# Substitutions in a nanobody against a Rhodobacterales ribbon-helix-helix protein

The surface this nanobody covers is mostly helical, with an adjoining stretch of loop, and it mixes nonpolar side chains with arginines and acidic residues. It belongs to a ribbon-helix-helix domain-containing protein from Rhodobacterales, which the binder approaches with CDR2 and CDR3. Nothing here was measured: all structures and binding effects are computational predictions.

Target sequence: MTQVPPVPAGRPVKHSLSLRGHRTSVSLEAEFWTAFRALAARRNLALNALAAQIDVRRGDVGLASAIRVAVLADLLDRVEDAGSSDRPPSPVEDFGTDR

Starting nanobody: QVQLVESGGGLVQAGDSLRLSCAASGRTSSLGSIAWFRQAPGKEREFVAAISWLFEFPYYADSVRGRFTISKDNAKNTVNLRMNSLKSEDTAIYYCAARPLDRVGRVSRARLYAYWGQGTQVTVSS

The two are predicted to dock like this:
Amino acid sequence: MTQVPPVPAGRPVKHSLSLRGHRTSVSLEAEFWTAFRALAARRNLALNALAAQIDVRRGDVGLASAIRVAVLADLLDRVEDAGSSDRPPSPVEDFGTDR
Amino acid sequence: QVQLVESGGGLVQAGDSLRLSCAASGRTSSLGSIAWFRQAPGKEREFVAAISWLFEFPYYADSVRGRFTISKDNAKNTVNLRMNSLKSEDTAIYYCAARPLDRVGRVSRARLYAYWGQGTQVTVSS
């Protein structure tokens, strides 16, 4: 075997999101849709609300790429050292309790 | 390459609110997160809250969840910690810290934070 063949990637799946009254299409691999929905659930946000938050902060980066990076960054920020468990608080912290 | 200046500490009564601010300057584009840690006399430094720099996702220690709110003011390049329903157990020196983007791991780990402020005292009288 001269090279290990690449692992076949799942095709991106296209879904429509509503951002500030405008529909946009986003294509993400199934694993990223799962992780994106999980991120929204941890934050107690509707998926469109989380997408809008990412959209505002993405700058010149495409929305699909920004969503992948946001999902990855959040997971990396939660990575446990061996034998430790530390979970973030329930989603109320982002809904402007005092702001 | 990043400097942090804290403000807002003081003496308050149990049940009161207080707001800490952390002004960040220098090469802030290379940051992954800003966090607050605290240290009470005779105790180890402990994580309080963090906010991711780019997407502003908040993280809280269990002991402060629901009482403290971390936020970022992009116009002022500051990170704020609003502390409500303060208890005597919240008495500590509070430190602002910044984690470089390339230091990966749980945001609660103090060793990931390369830049530290001077600390500001919060005292909650019972």

Numbering runs sequentially along each chain, without an antibody numbering scheme. Each mutant is built on and compared with the best design so far, called the reference.

## F57L

The binder's Phe57, in CDR2, rests against target Leu39, Arg43, Leu50, Ala70 and Asp74. In the computational screen, F57L is predicted to weaken binding, so Phe57 stays. The mutant has no reliable docked position. Leucine is still hydrophobic, but it probably cannot cover this patch as a flat ring does.

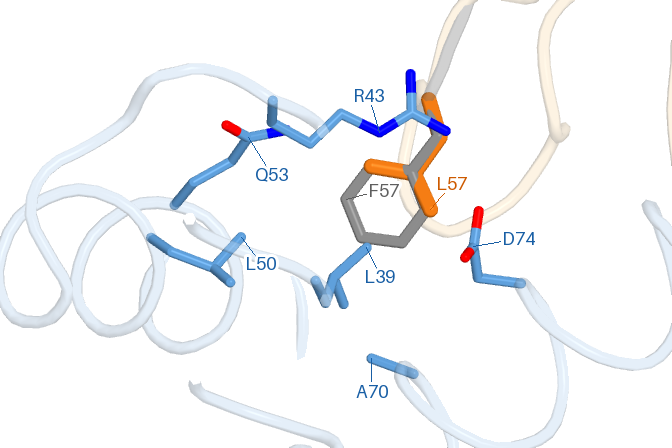
F57L laid onto the earlier pose, with the old side chain gray, the new one orange, and target residues including Leu39, Arg43 and Leu50 blue. Here and below, any dashes link polar atoms that lie close in one sampled model; a bond that most other predictions lack is treated as absent in the text.

## R106K

In CDR3, Arg106 makes a backbone-to-backbone hydrogen bond with target Val79 and a salt bridge with Glu80. With R106K introduced, predicted affinity rises, and this mutant becomes the reference.

Lysine keeps both interactions and adds packing against target Arg78. The binder also shifts, bringing its Phe55 against target Ala66. The slimmer cation may allow a closer fit while still pairing with the acid.

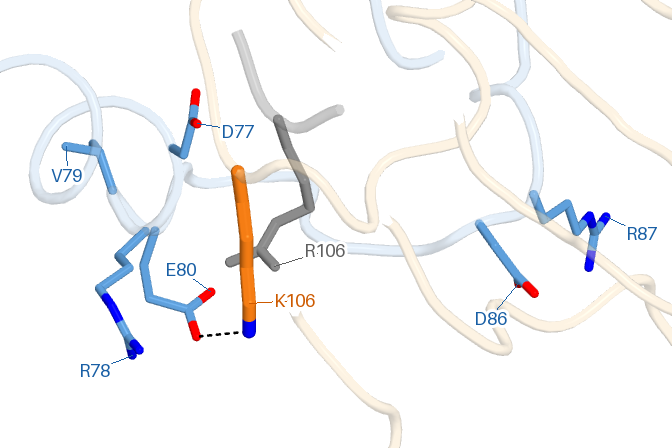
R106K beside target Asp77, Arg78, Val79 and Glu80.

## A110D

Ala110, also in CDR3, has no consistent contact with the target. Swapped into the reference, A110D severely impairs modelled binding and is discarded. No dependable pose emerges, and there is no lost Ala110 contact to explain why. An added carboxylate may be unwelcome near this acidic stretch of the target, or it may disturb CDR3 itself.

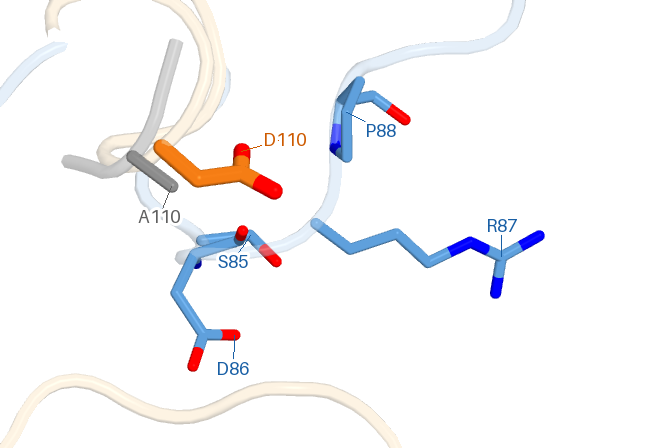
A110D laid onto the earlier pose, near target Ser85, Asp86, Arg87 and Pro88.

## F55S

The ring of CDR2 Phe55 sits on target Ile54, Ala66, Val69 and Ala70, while its backbone hydrogen-bonds to Gln53. Predicted binding is greatly diminished by F55S, and the reference stands. The mutant cannot be placed with confidence. A small polar serine would leave this nonpolar patch largely uncovered, which is the likely cost.

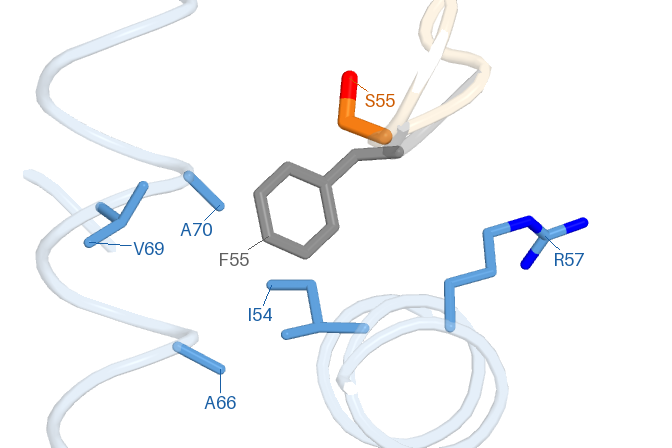
F55S laid onto the earlier pose, facing target Ile54, Ala66, Val69 and Ala70.

## E56Y

Next along CDR2, Glu56 lies against target Arg57 and forms a salt bridge with it. For this binder, E56Y is expected to hinder binding badly, so the glutamate remains. The modelled complex has no trustworthy arrangement. Tyrosine can stack on arginine in principle, but it cannot replace the charge pairing that seems to matter here.

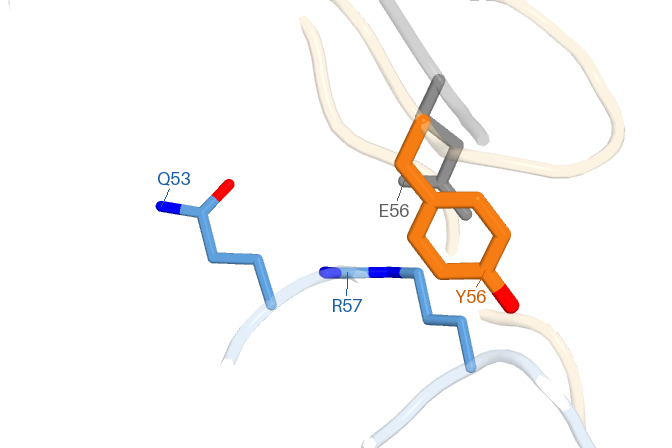
E56Y beside target Gln53 and Arg57.

## R111I

Arg111 in CDR3 only grazes target Gly83. Taken alone, the R111I variant is predicted to bind less tightly than the reference and is set aside.

Isoleucine finds no lasting contact, and the binder moves so that its Phe55 leaves target Ala66. The cost may come from that movement, since the arginine had little direct contact to lose.

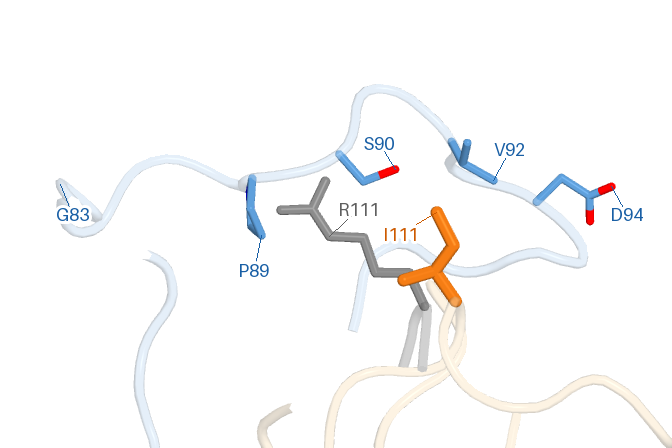
R111I with target Gly83, Pro89, Ser90, Val92 and Asp94.

## F55W

The binder's Phe55 still covers target Ile54, Ala66, Val69 and Ala70, with its backbone bonded to Gln53. The calculations predict that F55W strengthens binding, and it joins R106K in the reference.

As the pose adjusts, the Gln53 bond disappears, but tryptophan keeps the nonpolar contacts and extends onto target Arg57 and Arg58. The broader indole probably covers more of the patch and can lie along the arginine side chains at its rim. This fits the serine result: the position appears to reward a large nonpolar surface.

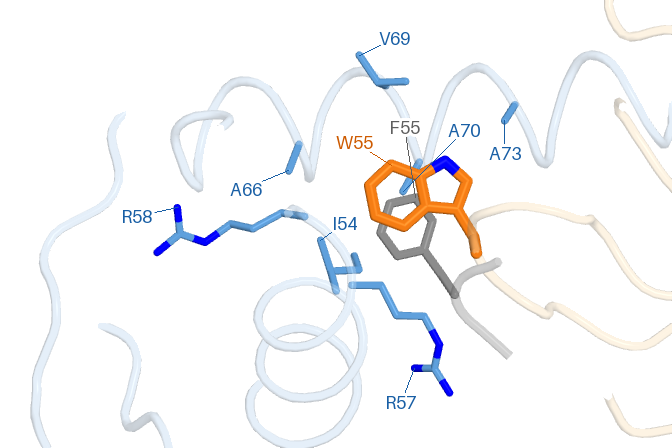
F55W against target Ile54, Arg57, Arg58, Ala66, Val69 and Ala70.

## S108F

Ser108 in CDR3 makes no persistent target contact. With S108F in place, computed affinity falls, so serine is retained.

The phenylalanine finds no steady partner either. The binder repositions, gaining a backbone hydrogen bond between its Gly105 and target Leu76, while its Trp55 loses target Arg58 and its Arg109 loses both packing and charge pairing with Asp81. The added bulk seems to unsettle the interface without contributing to it.

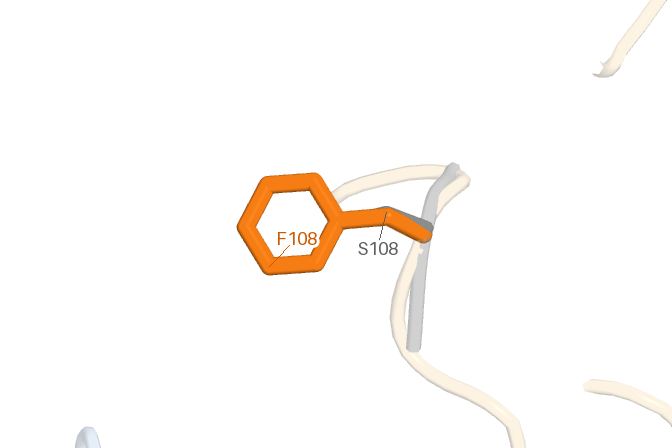
S108F with the old binder laid onto the new pose and no target residue close enough to draw.

## R109H

In the current reference, CDR3 Arg109 forms salt bridges with target Glu80 and Asp81 and also packs against Asp81. Swapping in R109H does not appreciably alter predicted binding, and the arginine stays.

Histidine hydrogen-bonds to Asp81 and maintains the packing. In the shifted pose, Asp81 also gains a hydrogen bond from the backbone of binder Lys106 and a contact with binder Leu112. These may offset the missing salt bridges.

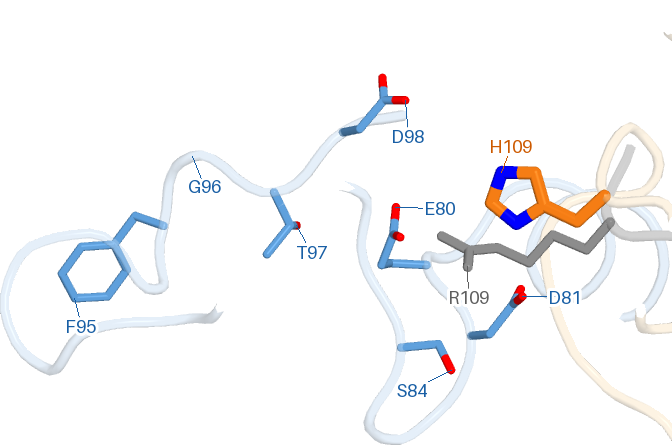
R109H near target Glu80, Asp81 and Ser84.

## R111Y

The binder's Arg111 now forms a salt bridge with target Asp81. Modelled binding is essentially unaffected by R111Y, which is not carried forward. Tyrosine hydrogen-bonds to the same aspartate, while a shift takes binder Trp55 off target Arg58. A positive charge appears to be optional at this position.

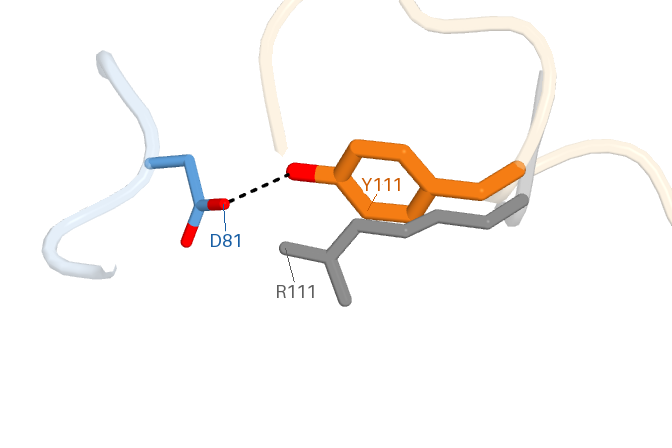
R111Y beside target Asp81.

## W55L

Trp55 in CDR2 spans target Ile54, Arg57, Arg58, Ala66, Val69 and Ala70. For this binder, W55L is predicted to hinder binding severely, and tryptophan is kept. No convincing pose is found. Hydrophobicity alone seems insufficient, probably because leucine lacks the reach and flat face of an aromatic ring.

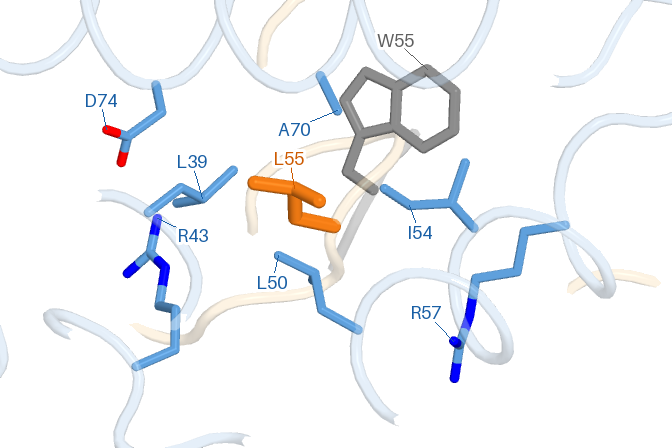
W55L with target residues including Leu50, Ile54, Arg57 and Ala70.

## R111K

This substitution again replaces the CDR3 arginine paired with target Asp81. The R111K variant is expected to bind about as tightly as the reference, which remains unchanged.

The pose shifts and lysine holds no steady target contact, suggesting that the salt bridge contributes little. Isoleucine also lacked contacts, yet fared worse on an earlier reference, so direct contacts do not explain the differences at this position.

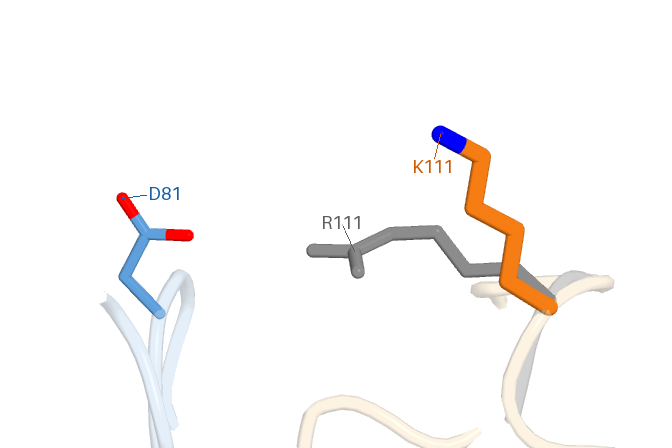
R111K near target Asp81.

## F57W

The binder's Phe57 occupies the patch formed by target Leu39, Arg43, Leu50, Ala70 and Asp74. In the screen, F57W is predicted to weaken binding and is dropped.

Tryptophan keeps most of these neighbors but loses Leu50. The binder shifts, separating its Trp55 from target Arg58 and costing the Arg109 packing and Arg111 salt bridge at target Asp81. With both leucine and tryptophan doing worse, this site appears to fit the size and shape of phenylalanine.

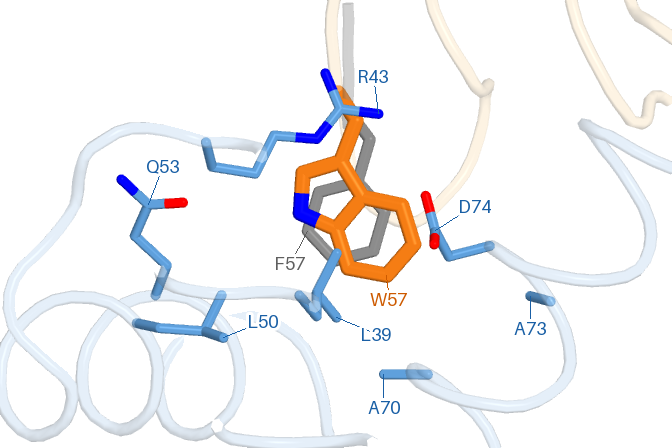
F57W among target Leu39, Arg43, Leu50, Ala70 and Asp74.

## P58Y

Pro58 in CDR2 hydrogen-bonds to target Arg43 through its backbone. With P58Y introduced, predicted affinity drops, so proline stays. The backbone bond survives, but tyrosine adds no contact, and binder Trp55 slips off target Arg58. Proline's rigidity may help hold the neighboring CDR2 side chains in position.

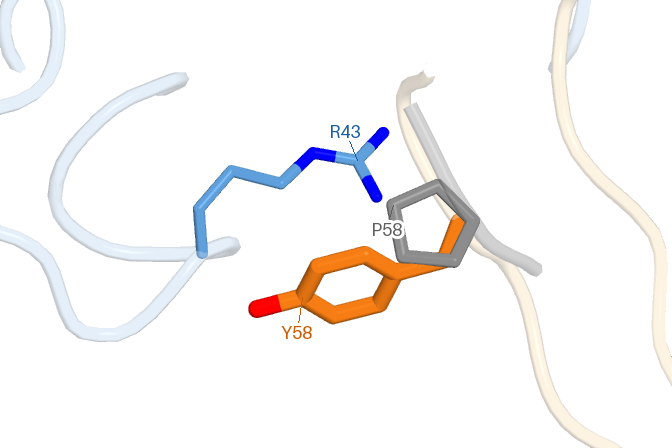
P58Y beside target Arg43.

## G105E

Gly105 in CDR3 lightly brushes target Leu76, Asp77 and Val79. Placed in the reference, G105E sharply impairs computed binding and is rejected. The mutant has no well-defined pose. Glutamate could crowd this close approach, repel nearby target acids, or disfavor a backbone shape that glycine allows; this mutant cannot separate those explanations.

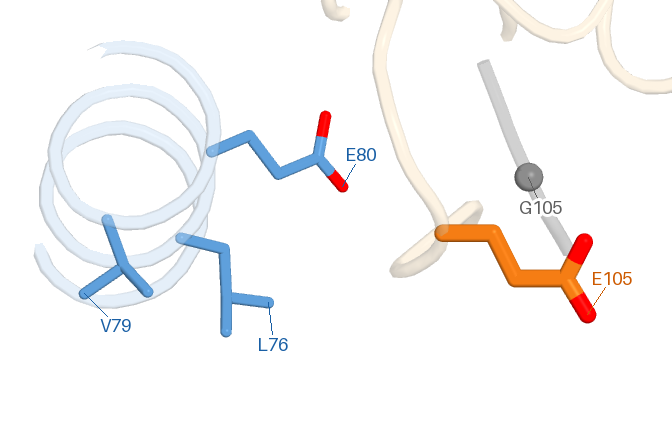
G105E near target Leu76, Val79 and Glu80.

## R99N

Arg99 in CDR3 forms a salt bridge with target Asp77. Predicted binding is much diminished by R99N, and the arginine is retained. Docking becomes unreliable. Asparagine is shorter and neutral, so it probably offers neither the reach nor the charge to engage Asp77, a residue that binder Tyr59 and Val107 also contact.

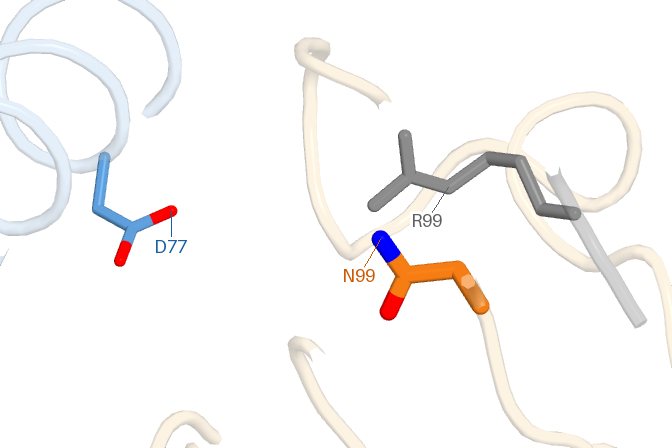
R99N with target Asp77.

## V107M

Val107 in CDR3 makes a backbone-to-backbone hydrogen bond with target Asp77. For this binder, V107M is modelled as a major hindrance to binding, so valine stays.

Methionine preserves the bond and even packs against Asp77. However, the binder shifts, and in CDR2 its Trp55 loses packing with target Arg58 and its Glu56 loses packing with target Arg57. Compact, branched valine may seat the loops better, though these contact changes only partly explain so large a penalty.

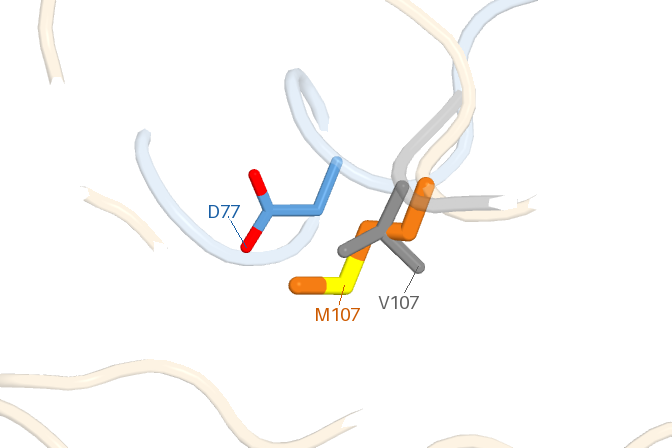
V107M beside target Asp77.

## L54R

The binder's Leu54, in CDR2, makes only glancing contact with target Arg57. Taken alone, the L54R variant is predicted to bind more tightly than the reference. It becomes the new reference, carrying R106K and F55W with it.

The new arginine hydrogen-bonds to the backbone of target Arg58. A long hydrogen-bond donor can plausibly reach a backbone carbonyl that leucine cannot use. The accompanying shift removes the contacts of binder Arg109 and Arg111 with target Asp81, further suggesting that these are dispensable.

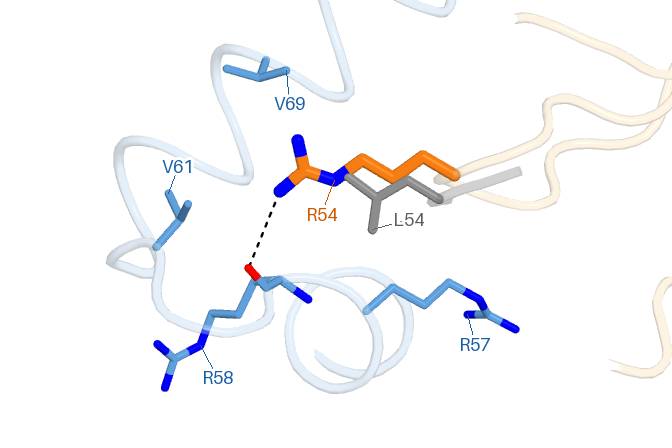
L54R near target Arg57, Arg58, Val61 and Val69.

## W55L with Arg54 present

Now next to binder Arg54, Trp55 still covers target Ile54, Arg57, Arg58, Ala66, Val69 and Ala70. On this background, W55L is predicted to weaken binding greatly, and the reference stands.

Leucine retains only Ala70. The binder moves, regaining the salt bridge from its Arg111 to target Asp81 but losing the hydrogen bond from its Arg54 to target Arg58. The indole therefore seems both to cover the patch and to help position its neighbor.

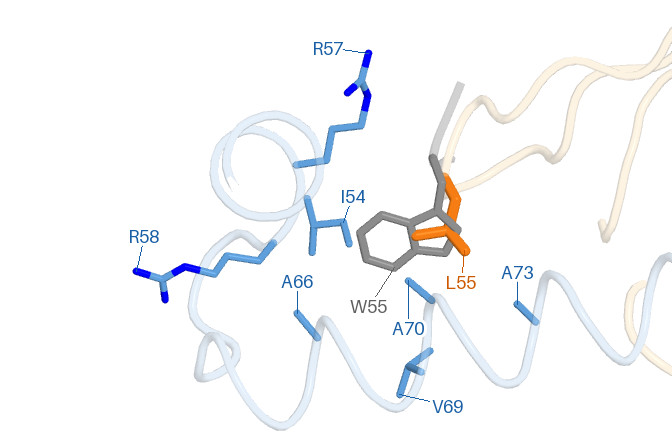
W55L on the Arg54 background, facing target Ile54, Arg57, Arg58, Ala66, Val69 and Ala70.

## The resulting design

The best design carries L54R+F55W+R106K. It is predicted to bind far better than the starting nanobody, and its interface is modelled with confidence.

Final nanobody: QVQLVESGGGLVQAGDSLRLSCAASGRTSSLGSIAWFRQAPGKEREFVAAISWRWEFPYYADSVRGRFTISKDNAKNTVNLRMNSLKSEDTAIYYCAARPLDRVGKVSRARLYAYWGQGTQVTVSS

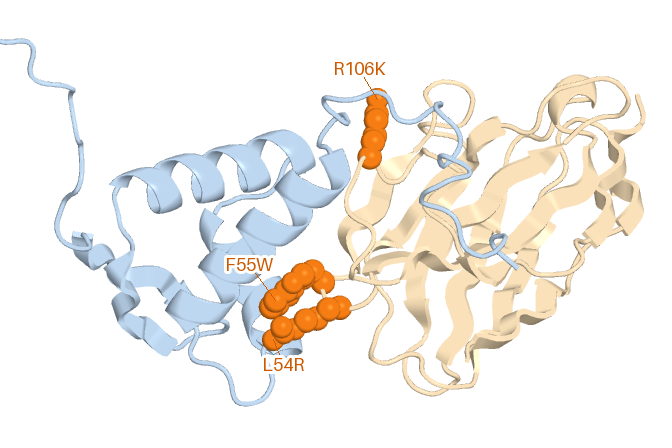
The whole final complex, with the target pale blue, the binder pale orange, and side chains that differ from the start as orange spheres.

## What this target wants from a binder

On the target's helices, the predictions favor aromatics matched to their sites. Tryptophan at binder position 55 covers the patch around target Ile54, Val69 and Ala70, while phenylalanine at 57 fits beside target Leu39 and Leu50. Around these rings, they favor binder Arg54 reaching the target Arg58 backbone, Glu56 pairing with target Arg57, and Pro58 bonding through its backbone to target Arg43. Binder Tyr59, which hydrogen-bonds to target Arg43, Asp74 and Asp77, and Val104, which rests on Leu76, also contribute contacts but were never varied.

Along the acidic stretch, the predictions favor arginine at binder position 99 for target Asp77 and lysine at 106 for Glu80. Glycine at 105 and valine at 107 are preferred in the segment that pairs with the target backbone at Asp77 and Val79. Salt bridges from binder positions 109 and 111 to target Asp81 appear optional.

The changes to avoid, by these predictions, are shrinking the ring at 55, resizing the one at 57, removing the charges at 56 or 99, and adding acids at 105 or 110. Bulkier residues at 58, 107 and 108 and isoleucine at 111 are also disfavored, and each coincides with lost packing at binder position 55.